Designing a minibinder for a PAAT family substrate-binding protein

How does a small helical protein hold on to a surface where greasy side chains lie among charged ones? It has to cover nonpolar groups while leaving each charge a partner or access to water. That is the problem posed by this site on an amino acid ABC transporter substrate-binding protein of the PAAT family, from Psittacicella.

The target sequence: MSFLKKSLASCLLGLMSVSLVQANIPKTLVVGIEDGYYPYEYLDDKGNFTGFDVELIELICQELGINYRLDRGAFESLIPNLLFKKTDVVVSALSITDERKKRVNFTVPYVHPIPGVYLVNKESSYTNINELKTIGVQYGTTLQVYLDNQKLAGKLRTYPSFDTAMLDLKGGRVQTVFESLDVAGKYLNDPAQNLKVLGEPVYSPVISQGLGIAVRKDNPQLLEALNKAITTLEKNGTLKALKQKYNIVD

The starting binder, 70 residues long: MKHVYDEEDFFEALDIIAEDNPELAQKYLNRFNRFKATPDAKDPEKYQEFMSEIMEEVIEYLGKHLFFYR

A model of the two together, with the target as the first chain:
């Protein structure tokens, strides 16, 4: 299929025209985003779909002078649908990883790497990770990959979501839950949950190299425009204020 | 899922799967070819139903095994 590029004249004209770069930025950016992952994307009390990622999309598109449309779906469909050109970008708390970079490009991080933490009940007597027999983690996450690499696979109890793992932690059916600090804040910031972090926060590129916007490799112009927008929002303090609003500490 | 997938999407997905798991890619290809040999493949509704079902499995594999890391 790529070898059907028989239009050498078209390719040569494209190389002679810098304006082709600008033609790859759509008037309406179609954004792949998952249906729910608090505080990044969720339904508020009024039923509006919102969150850090939703507001970031709005701010970026204001910077670019373009419109956007949210294409909500399952997390596992987001990169495939980007590759199949059903969406233009993915903005969905998507960790930058080397594996994903094989197939897509990422912007500079809009959230810097956030550590994983071991959550335990506040009254637990554990003093270090080696005392733990069972570790709850959401399956299909970089958190699980990290724990597998630590030869902790035999201790893992996997869950479909962080919230279901936390039910078992609170019920004493697992000794800890391992999660990123930004997501764990949902529970840690509520004193009634009676939770604490065991040990030091874990920083690992296996867990995250930051959160980035995914773009197809065939659209470097869109990638560059998005990077400029993110850098502007970072430099002028808008990104920091948005992170504070959602209690994201990076 | 609200997307309509076509054969181009399917073959592109198989090329990706084949880099990691060529036996699985061949199994999906065999399933596709078996369907295409049936009378149902000429019925637009049954064709789209088949494509939707196989693409759901293929997308799940891609996302969970190749791209899913949060």

Every structure and binding outcome here is a computed prediction, and none comes from an assay. Each candidate is made by editing the incumbent, the best binder so far, and is compared with it.

If I16N and E60N were the only differences from the starting binder, would binding stay the same? I16, in the first helix, rests against target R103, while E60, in the third, has no lasting partner. No, predicted binding falls sharply, and the candidate cannot be placed reliably. Asparagine may be a poor cover for the arginine's hydrocarbon stem, but either edit could be responsible.

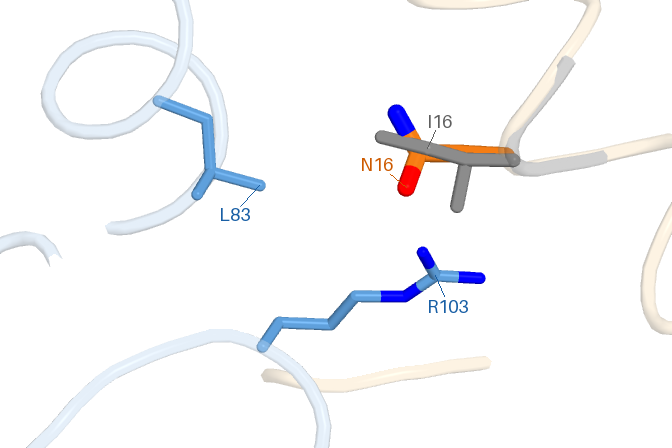
I16N near target L83 and R103, overlaid on the earlier pose, with the old side chain gray, the new one orange and target residues blue. Only one of the repeated predictions is pictured each time, with dashes for its possible hydrogen bonds; the text follows the consensus of the predictions, so the two can differ.

What does L66I do to affinity? L66, in the third helix, only grazes target E99. It lowers predicted affinity. I66 finds no regular partner, and far away, binder H3 and Y5 lose their hydrogen bonds to target D71 and N81 as H3 moves toward target F84 and K85. Isoleucine's branching near the backbone may disturb the helix, though local contacts do not explain the distant change.

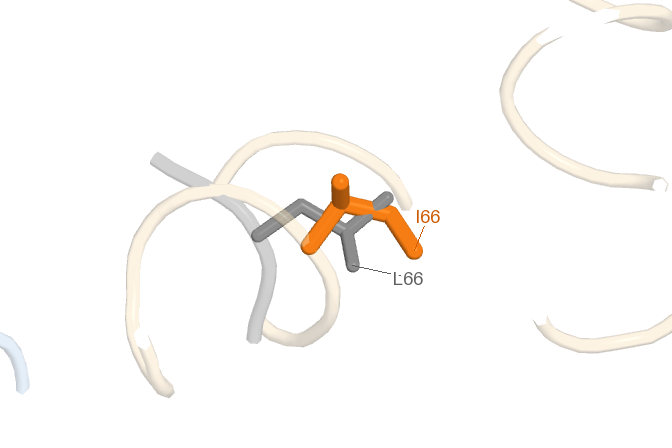
L66I, with no target residue close enough to draw.

What are E8M, L66V and R70D likely to do to binding? E8, in the first helix, has no steady partner, and L66 grazes target E99. The terminal R70 forms a salt bridge with target E34, lies against Y37 and F75, and hydrogen-bonds through its backbone to T142. They likely diminish it. The pose shifts, with M8 meeting target L12, V66 brushing R103 and D70 just reaching F75. Aspartate cannot pair with an acid, a plausible cost, although the edits are not separated.

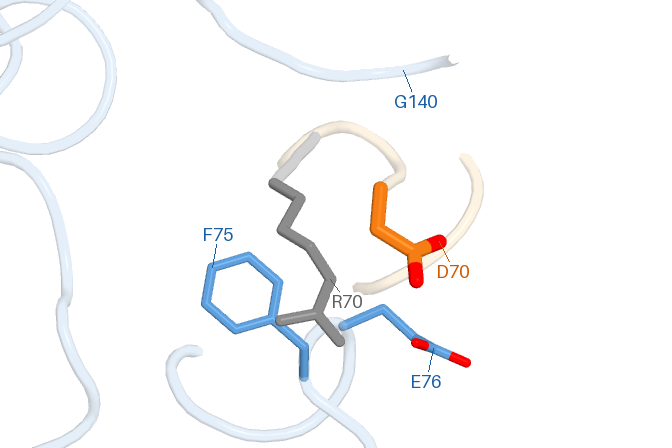
R70D with target F75, E76 and G140, the old binder overlaid on the new pose.

Consider A13G, where the first helix sets an alanine against target F84. Does it raise, lower or preserve binding? It lowers it in the prediction. G13 hardly reaches the ring, the pose shifts, and the hydrogen bonds to target D71 and N81 go. Glycine removes a methyl group and tends to loosen helices, and either effect could matter.

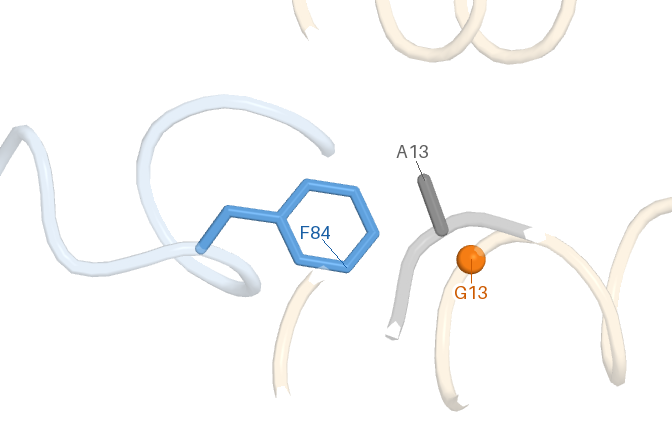
A13G beside target F84.

Are E8I and R70V favourable or unfavourable? E8 has no regular contact, while R70 holds target E34, Y37, F75 and T142. They are predicted to be unfavourable. I8 finds no partner, and in a shifted pose V70 only skims target E99 and K102. Valine lacks arginine's reach and charge, which probably contributes.

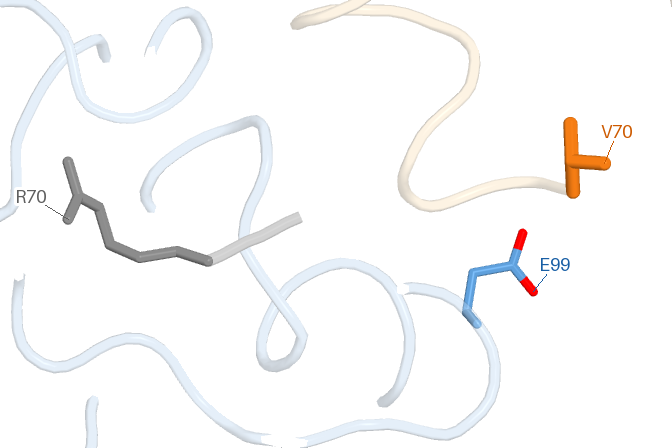
R70V near target E99, the old binder overlaid on the new pose.

Would binding stay the same with D9N, A13L and R70M? D9 pairs with target K86 and, like A13, lies against F84, while R70 pairs with E34. No, computed binding drops steeply, and no dependable pose emerges. The edits remove the charges behind both salt bridges and put bulk where a methyl group fitted, so several causes are possible.

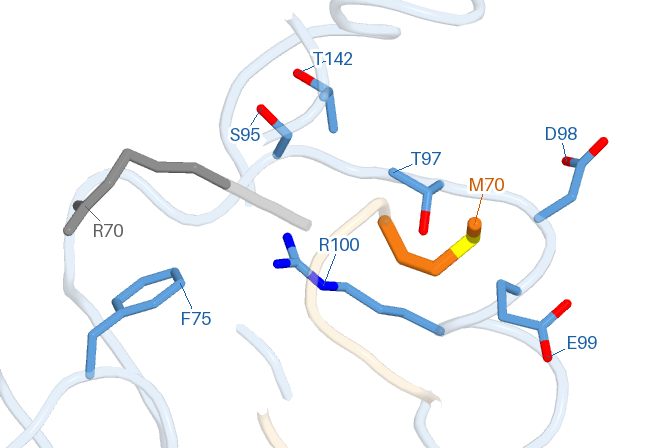
R70M overlaid on the earlier pose, with target F75, S95, T97, D98, E99, R100 and T142.

What does A18E do to affinity? A18 sits in the first helix without a consistent target contact. It raises predicted affinity, and this candidate becomes the incumbent. E18 has no steady partner either, although distant binder Y69 now settles against target T141. The contacts do not explain the gain well.

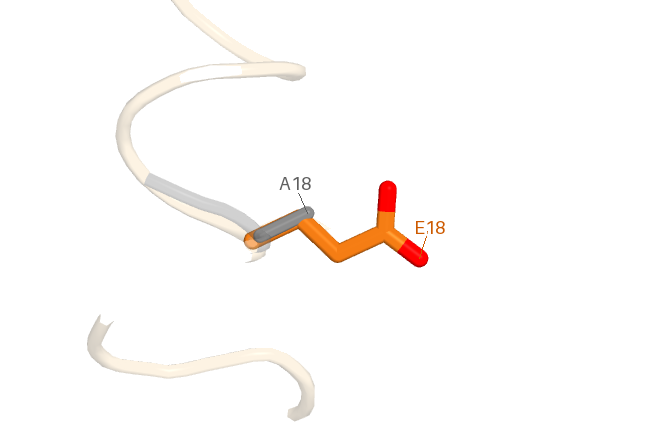
A18E, with no target residue within drawing range.

What are L62M and Y69D likely to do? L62, in the third helix, touches target P80. Y69, in the tail, lies against target T141, T142 and V145 and makes a backbone hydrogen bond to R100. They likely enhance binding, and both are carried forward. M62 covers target P80 and F84, D69 keeps only a faint touch on T141, and binder E8 and F11 now meet target L4. Flexible methionine may fit the nonpolar patch better, but neither edit is tested alone.

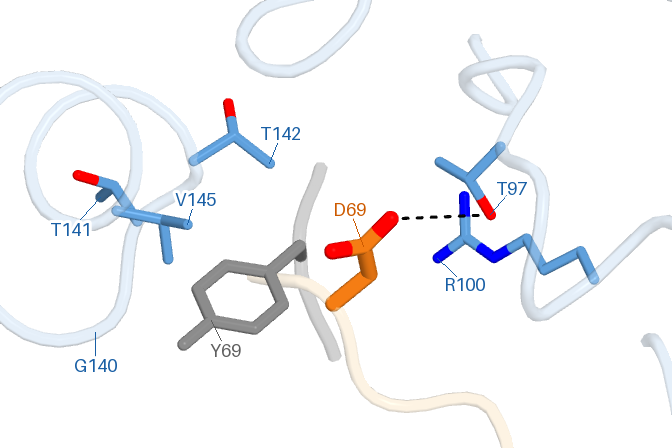
Y69D among target T97, R100, G140, T141, T142 and V145.

Do L29F, K64R and L66I raise, lower or preserve binding? L29, in the second helix, contacts target F3, while in the third K64 lies against E76 and L66 grazes E99. They lower predicted binding greatly. F29 spreads over target F3, K6 and S7, R64 only brushes E76 and Y139, and I66 loses touch. The pose shifts, and binder H3, V4 and Y5 lose their hydrogen bonds to target D71, K86 and N81. The larger ring may be displacing the binder, though it is not isolated.

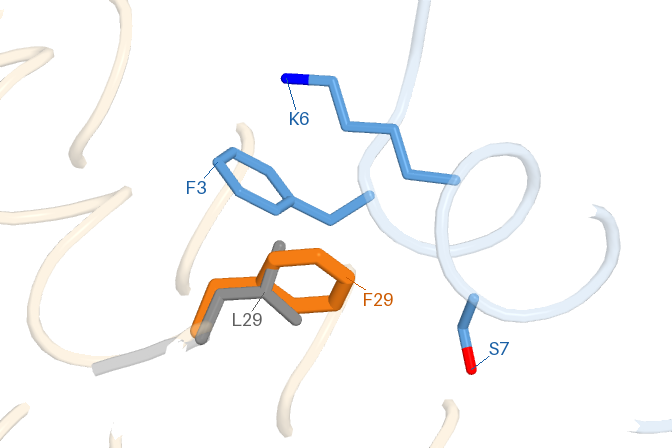
L29F with target F3, K6 and S7.

Are E8R and I59L favourable or unfavourable? E8 now rests on target L4, and I59, in the third helix, fits against S77, P80 and F84. The prediction is strongly unfavourable. R8 scarcely reaches target L4, L59 keeps P80 and F84 but loses S77, and the hydrogen bonds from the binder's opening loop disappear. Either the charge reversal or leucine's different shape could be the cause.

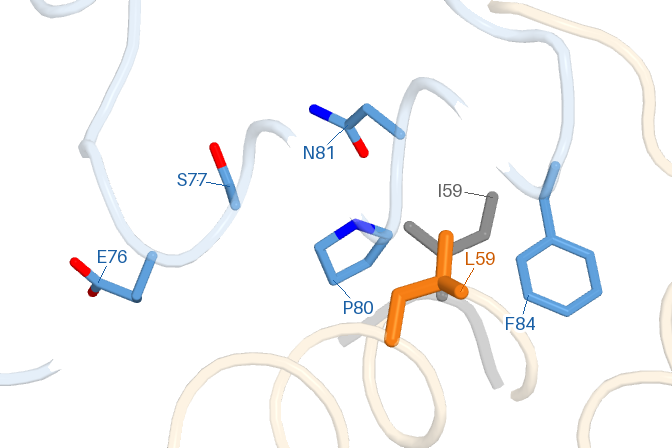
I59L with target E76, S77, P80, N81 and F84.

If E8K were the only difference, replacing the glutamate that rests on target L4, would binding stay the same? No, it is predicted to decrease sharply. K8 lies near target K85, and the opening loop again loses its hydrogen bonds. Repulsion between the lysines is a reasonable inference, and an unwelcome positive charge here would also fit the E8R result.

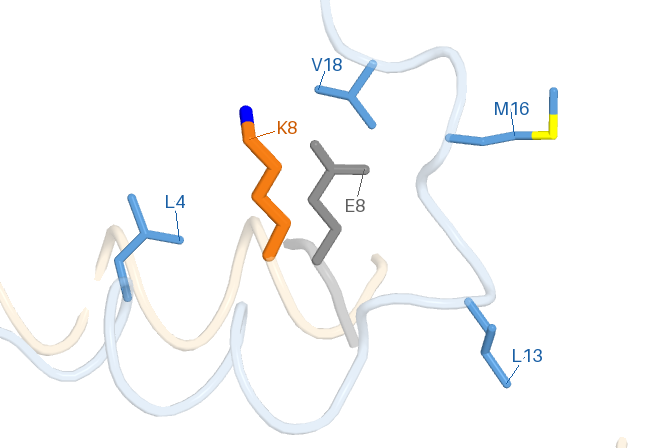
E8K with target L4, L13, M16 and V18.

What do H3Y, L66I and F68G do to affinity? H3 hydrogen-bonds to target D71 and touches K86, while L66 and the tail's F68 merely graze E99 and G140, respectively. They raise predicted affinity, and all three enter the incumbent. Y3 keeps the bond to target D71 and lies against D71, N81 and K86, and I66 still grazes E99. G68 makes a backbone hydrogen bond to target R100, which binder F67 now also leans on. The larger ring and more pliable tail may both help. L66I was unfavourable alone in an earlier background, so it may simply be tolerated here.

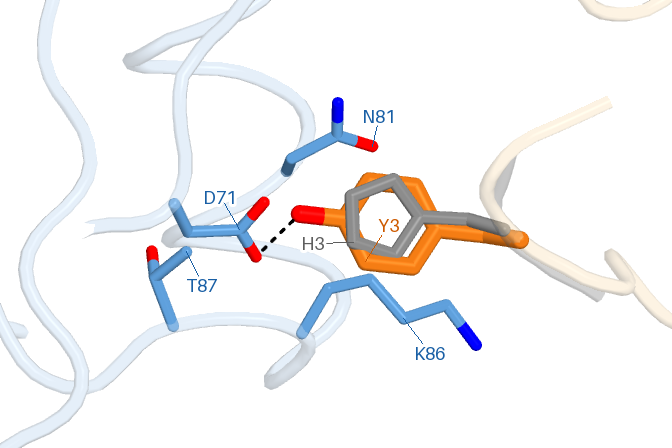
H3Y with target D71, N81, K86 and T87.

What are V4I, K64R and D69L likely to do to binding? V4 bonds through its backbone to target K86, K64 lies against E76, and D69 brushes F75 and R100. Likely nothing much, so the incumbent stays. I4 keeps the backbone bond, R64 just reaches target E76, and L69 skims several residues without settling. Backbone bonds and glancing contacts presumably depend little on these side chains.

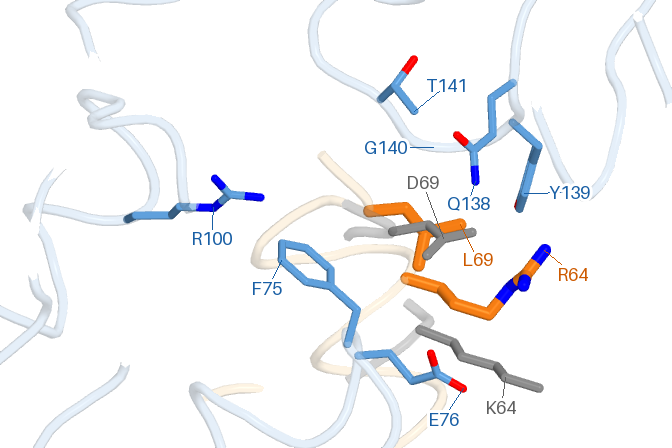
D69L and K64R with target F75, E76, R100, Q138, Y139, G140 and T141.

Consider E7Q, D15E and L29G. In the first helix, E7 grazes target S7 and D15 hydrogen-bonds to and lies against S2 and F3, while L29 also touches F3. Is binding raised, lowered or preserved? It is roughly preserved in the model, and the edits are not kept. Q7 and G29 have no steady partners, and E15 only brushes target R103. Binder K64 gains target Y139, but so much is lost at the target's N-terminal end that those contacts appear to contribute little.

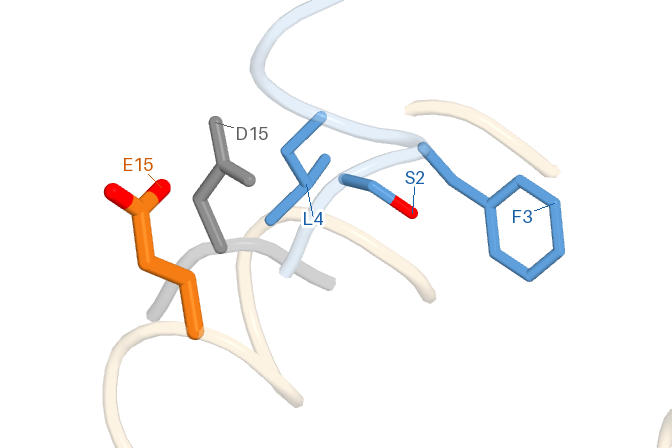
D15E with target S2, F3 and L4.

Is M62Y favourable or unfavourable, given that M62 lies across target P80 and F84? It is predicted to be very unfavourable, and the binder has no trustworthy placement. Leucine and methionine both fit here, so a rigid ring with a polar tip is probably too much for the space.

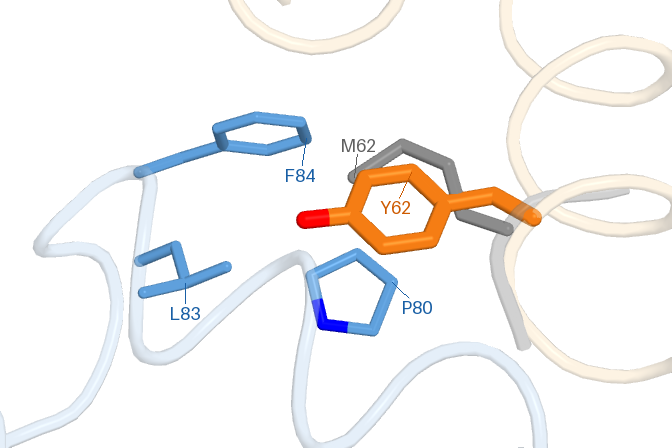
M62Y overlooking target P80, L83 and F84.

Would binding stay the same with E7R, L14F and D69H? E7 grazes target S7, L14 in the same helix touches F3, and D69 brushes F75 and R100. Yes, predicted binding is about the same, and the incumbent stands. R7 and F14 find no regular partners, H69 makes only light contacts, and binder F11 leaves target F3 and L4. Again the target's N-terminal end seems dispensable.

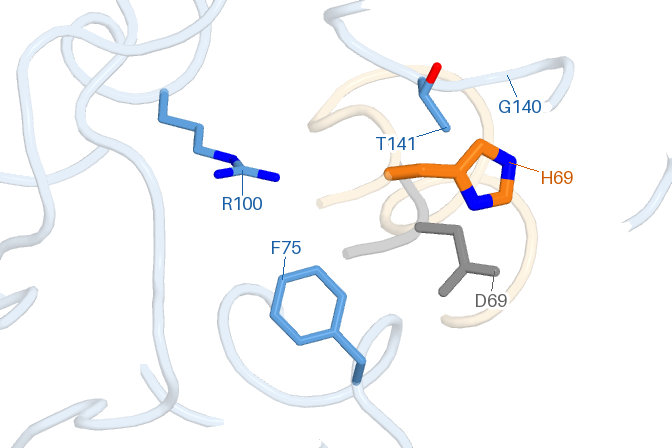
D69H with target F75, R100, G140 and T141.

What does E12W do to affinity? E12, in the first helix, lies against target F84. It lowers predicted affinity. W12 rests on target L4 instead, and binder D15 gains a hydrogen bond to that residue's backbone. The bulky indole seems to trade a useful contact for a less valuable one, and losing the negative charge may also count.

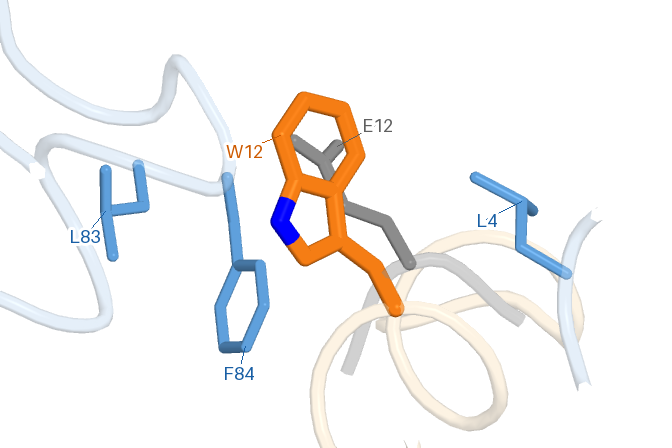
E12W with target L4, L83 and F84.

What are K2G and Y3F likely to do to binding? In the opening loop, K2 forms a salt bridge with target D71 and bonds to the backbone of R72, while Y3 bonds to D71 and lies against it, N81 and K86. Likely nothing appreciable, and neither is kept. G2 loses its partners, while the new phenylalanine keeps the ring's contacts and adds target T87. Ring packing may matter more here than the lost polar bonds.

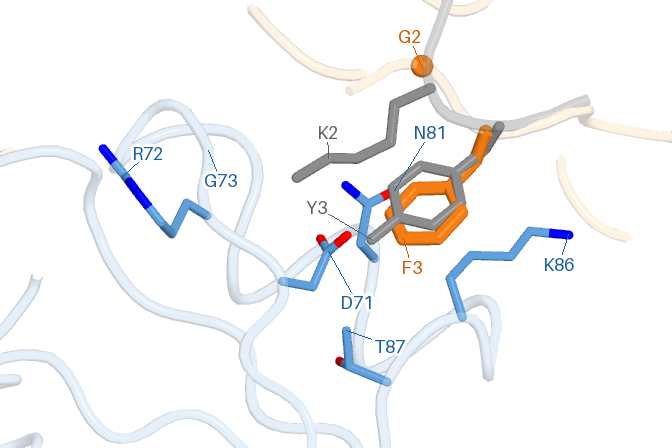
Y3F and K2G with target D71, R72, G73, N81, K86 and T87.

Which design comes out best? It is the one carrying H3Y, A18E, L62M, L66I, F68G and Y69D, which has a confidently modelled interface and is predicted to bind far better than the start.

Its sequence: MKYVYDEEDFFEALDIIEEDNPELAQKYLNRFNRFKATPDAKDPEKYQEFMSEIMEEVIEYMGKHIFGDR

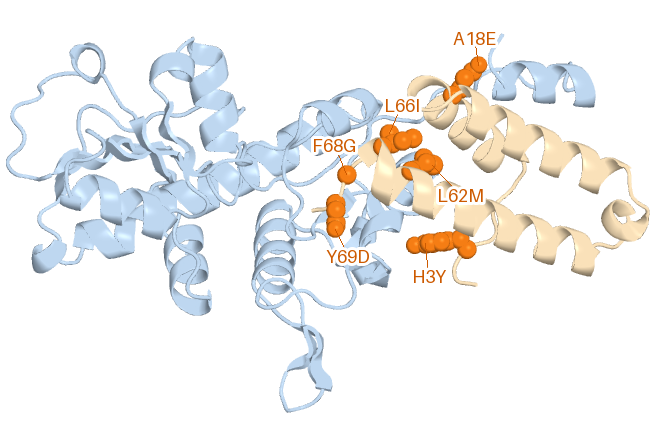
The final complex, with the target pale blue, the binder pale orange and side chains that differ from the start as orange spheres.

What does this target want from a binder? The predictions favour close, moderately sized cover for target P80 and F84, supplied by binder A13, M55, I59 and M62, with E12 alongside and F67 against target I79, P80, L83, R100 and R103. They disfavour glycine at binder position 13, tyrosine at 62 and tryptophan at 12.

Around that core, the favoured design has an aromatic ring at position 3, with V4 and Y5 hydrogen-bonding to target K86 and N81. Binder D9 pairs with target K86, I16 and E19 meet R103, G68 bonds to R100, and R70 pairs with E34 beside Y37 and F75. Every candidate replacing D9, I16 or R70 is predicted to bind worse, though always with other edits present.

The predictions also favour glutamate at 18, for unclear reasons, and argue against a positive charge at 8, near target K85. Binder positions 7 and 69 look permissive, and extra contact with the target's N-terminal end appears to offer little.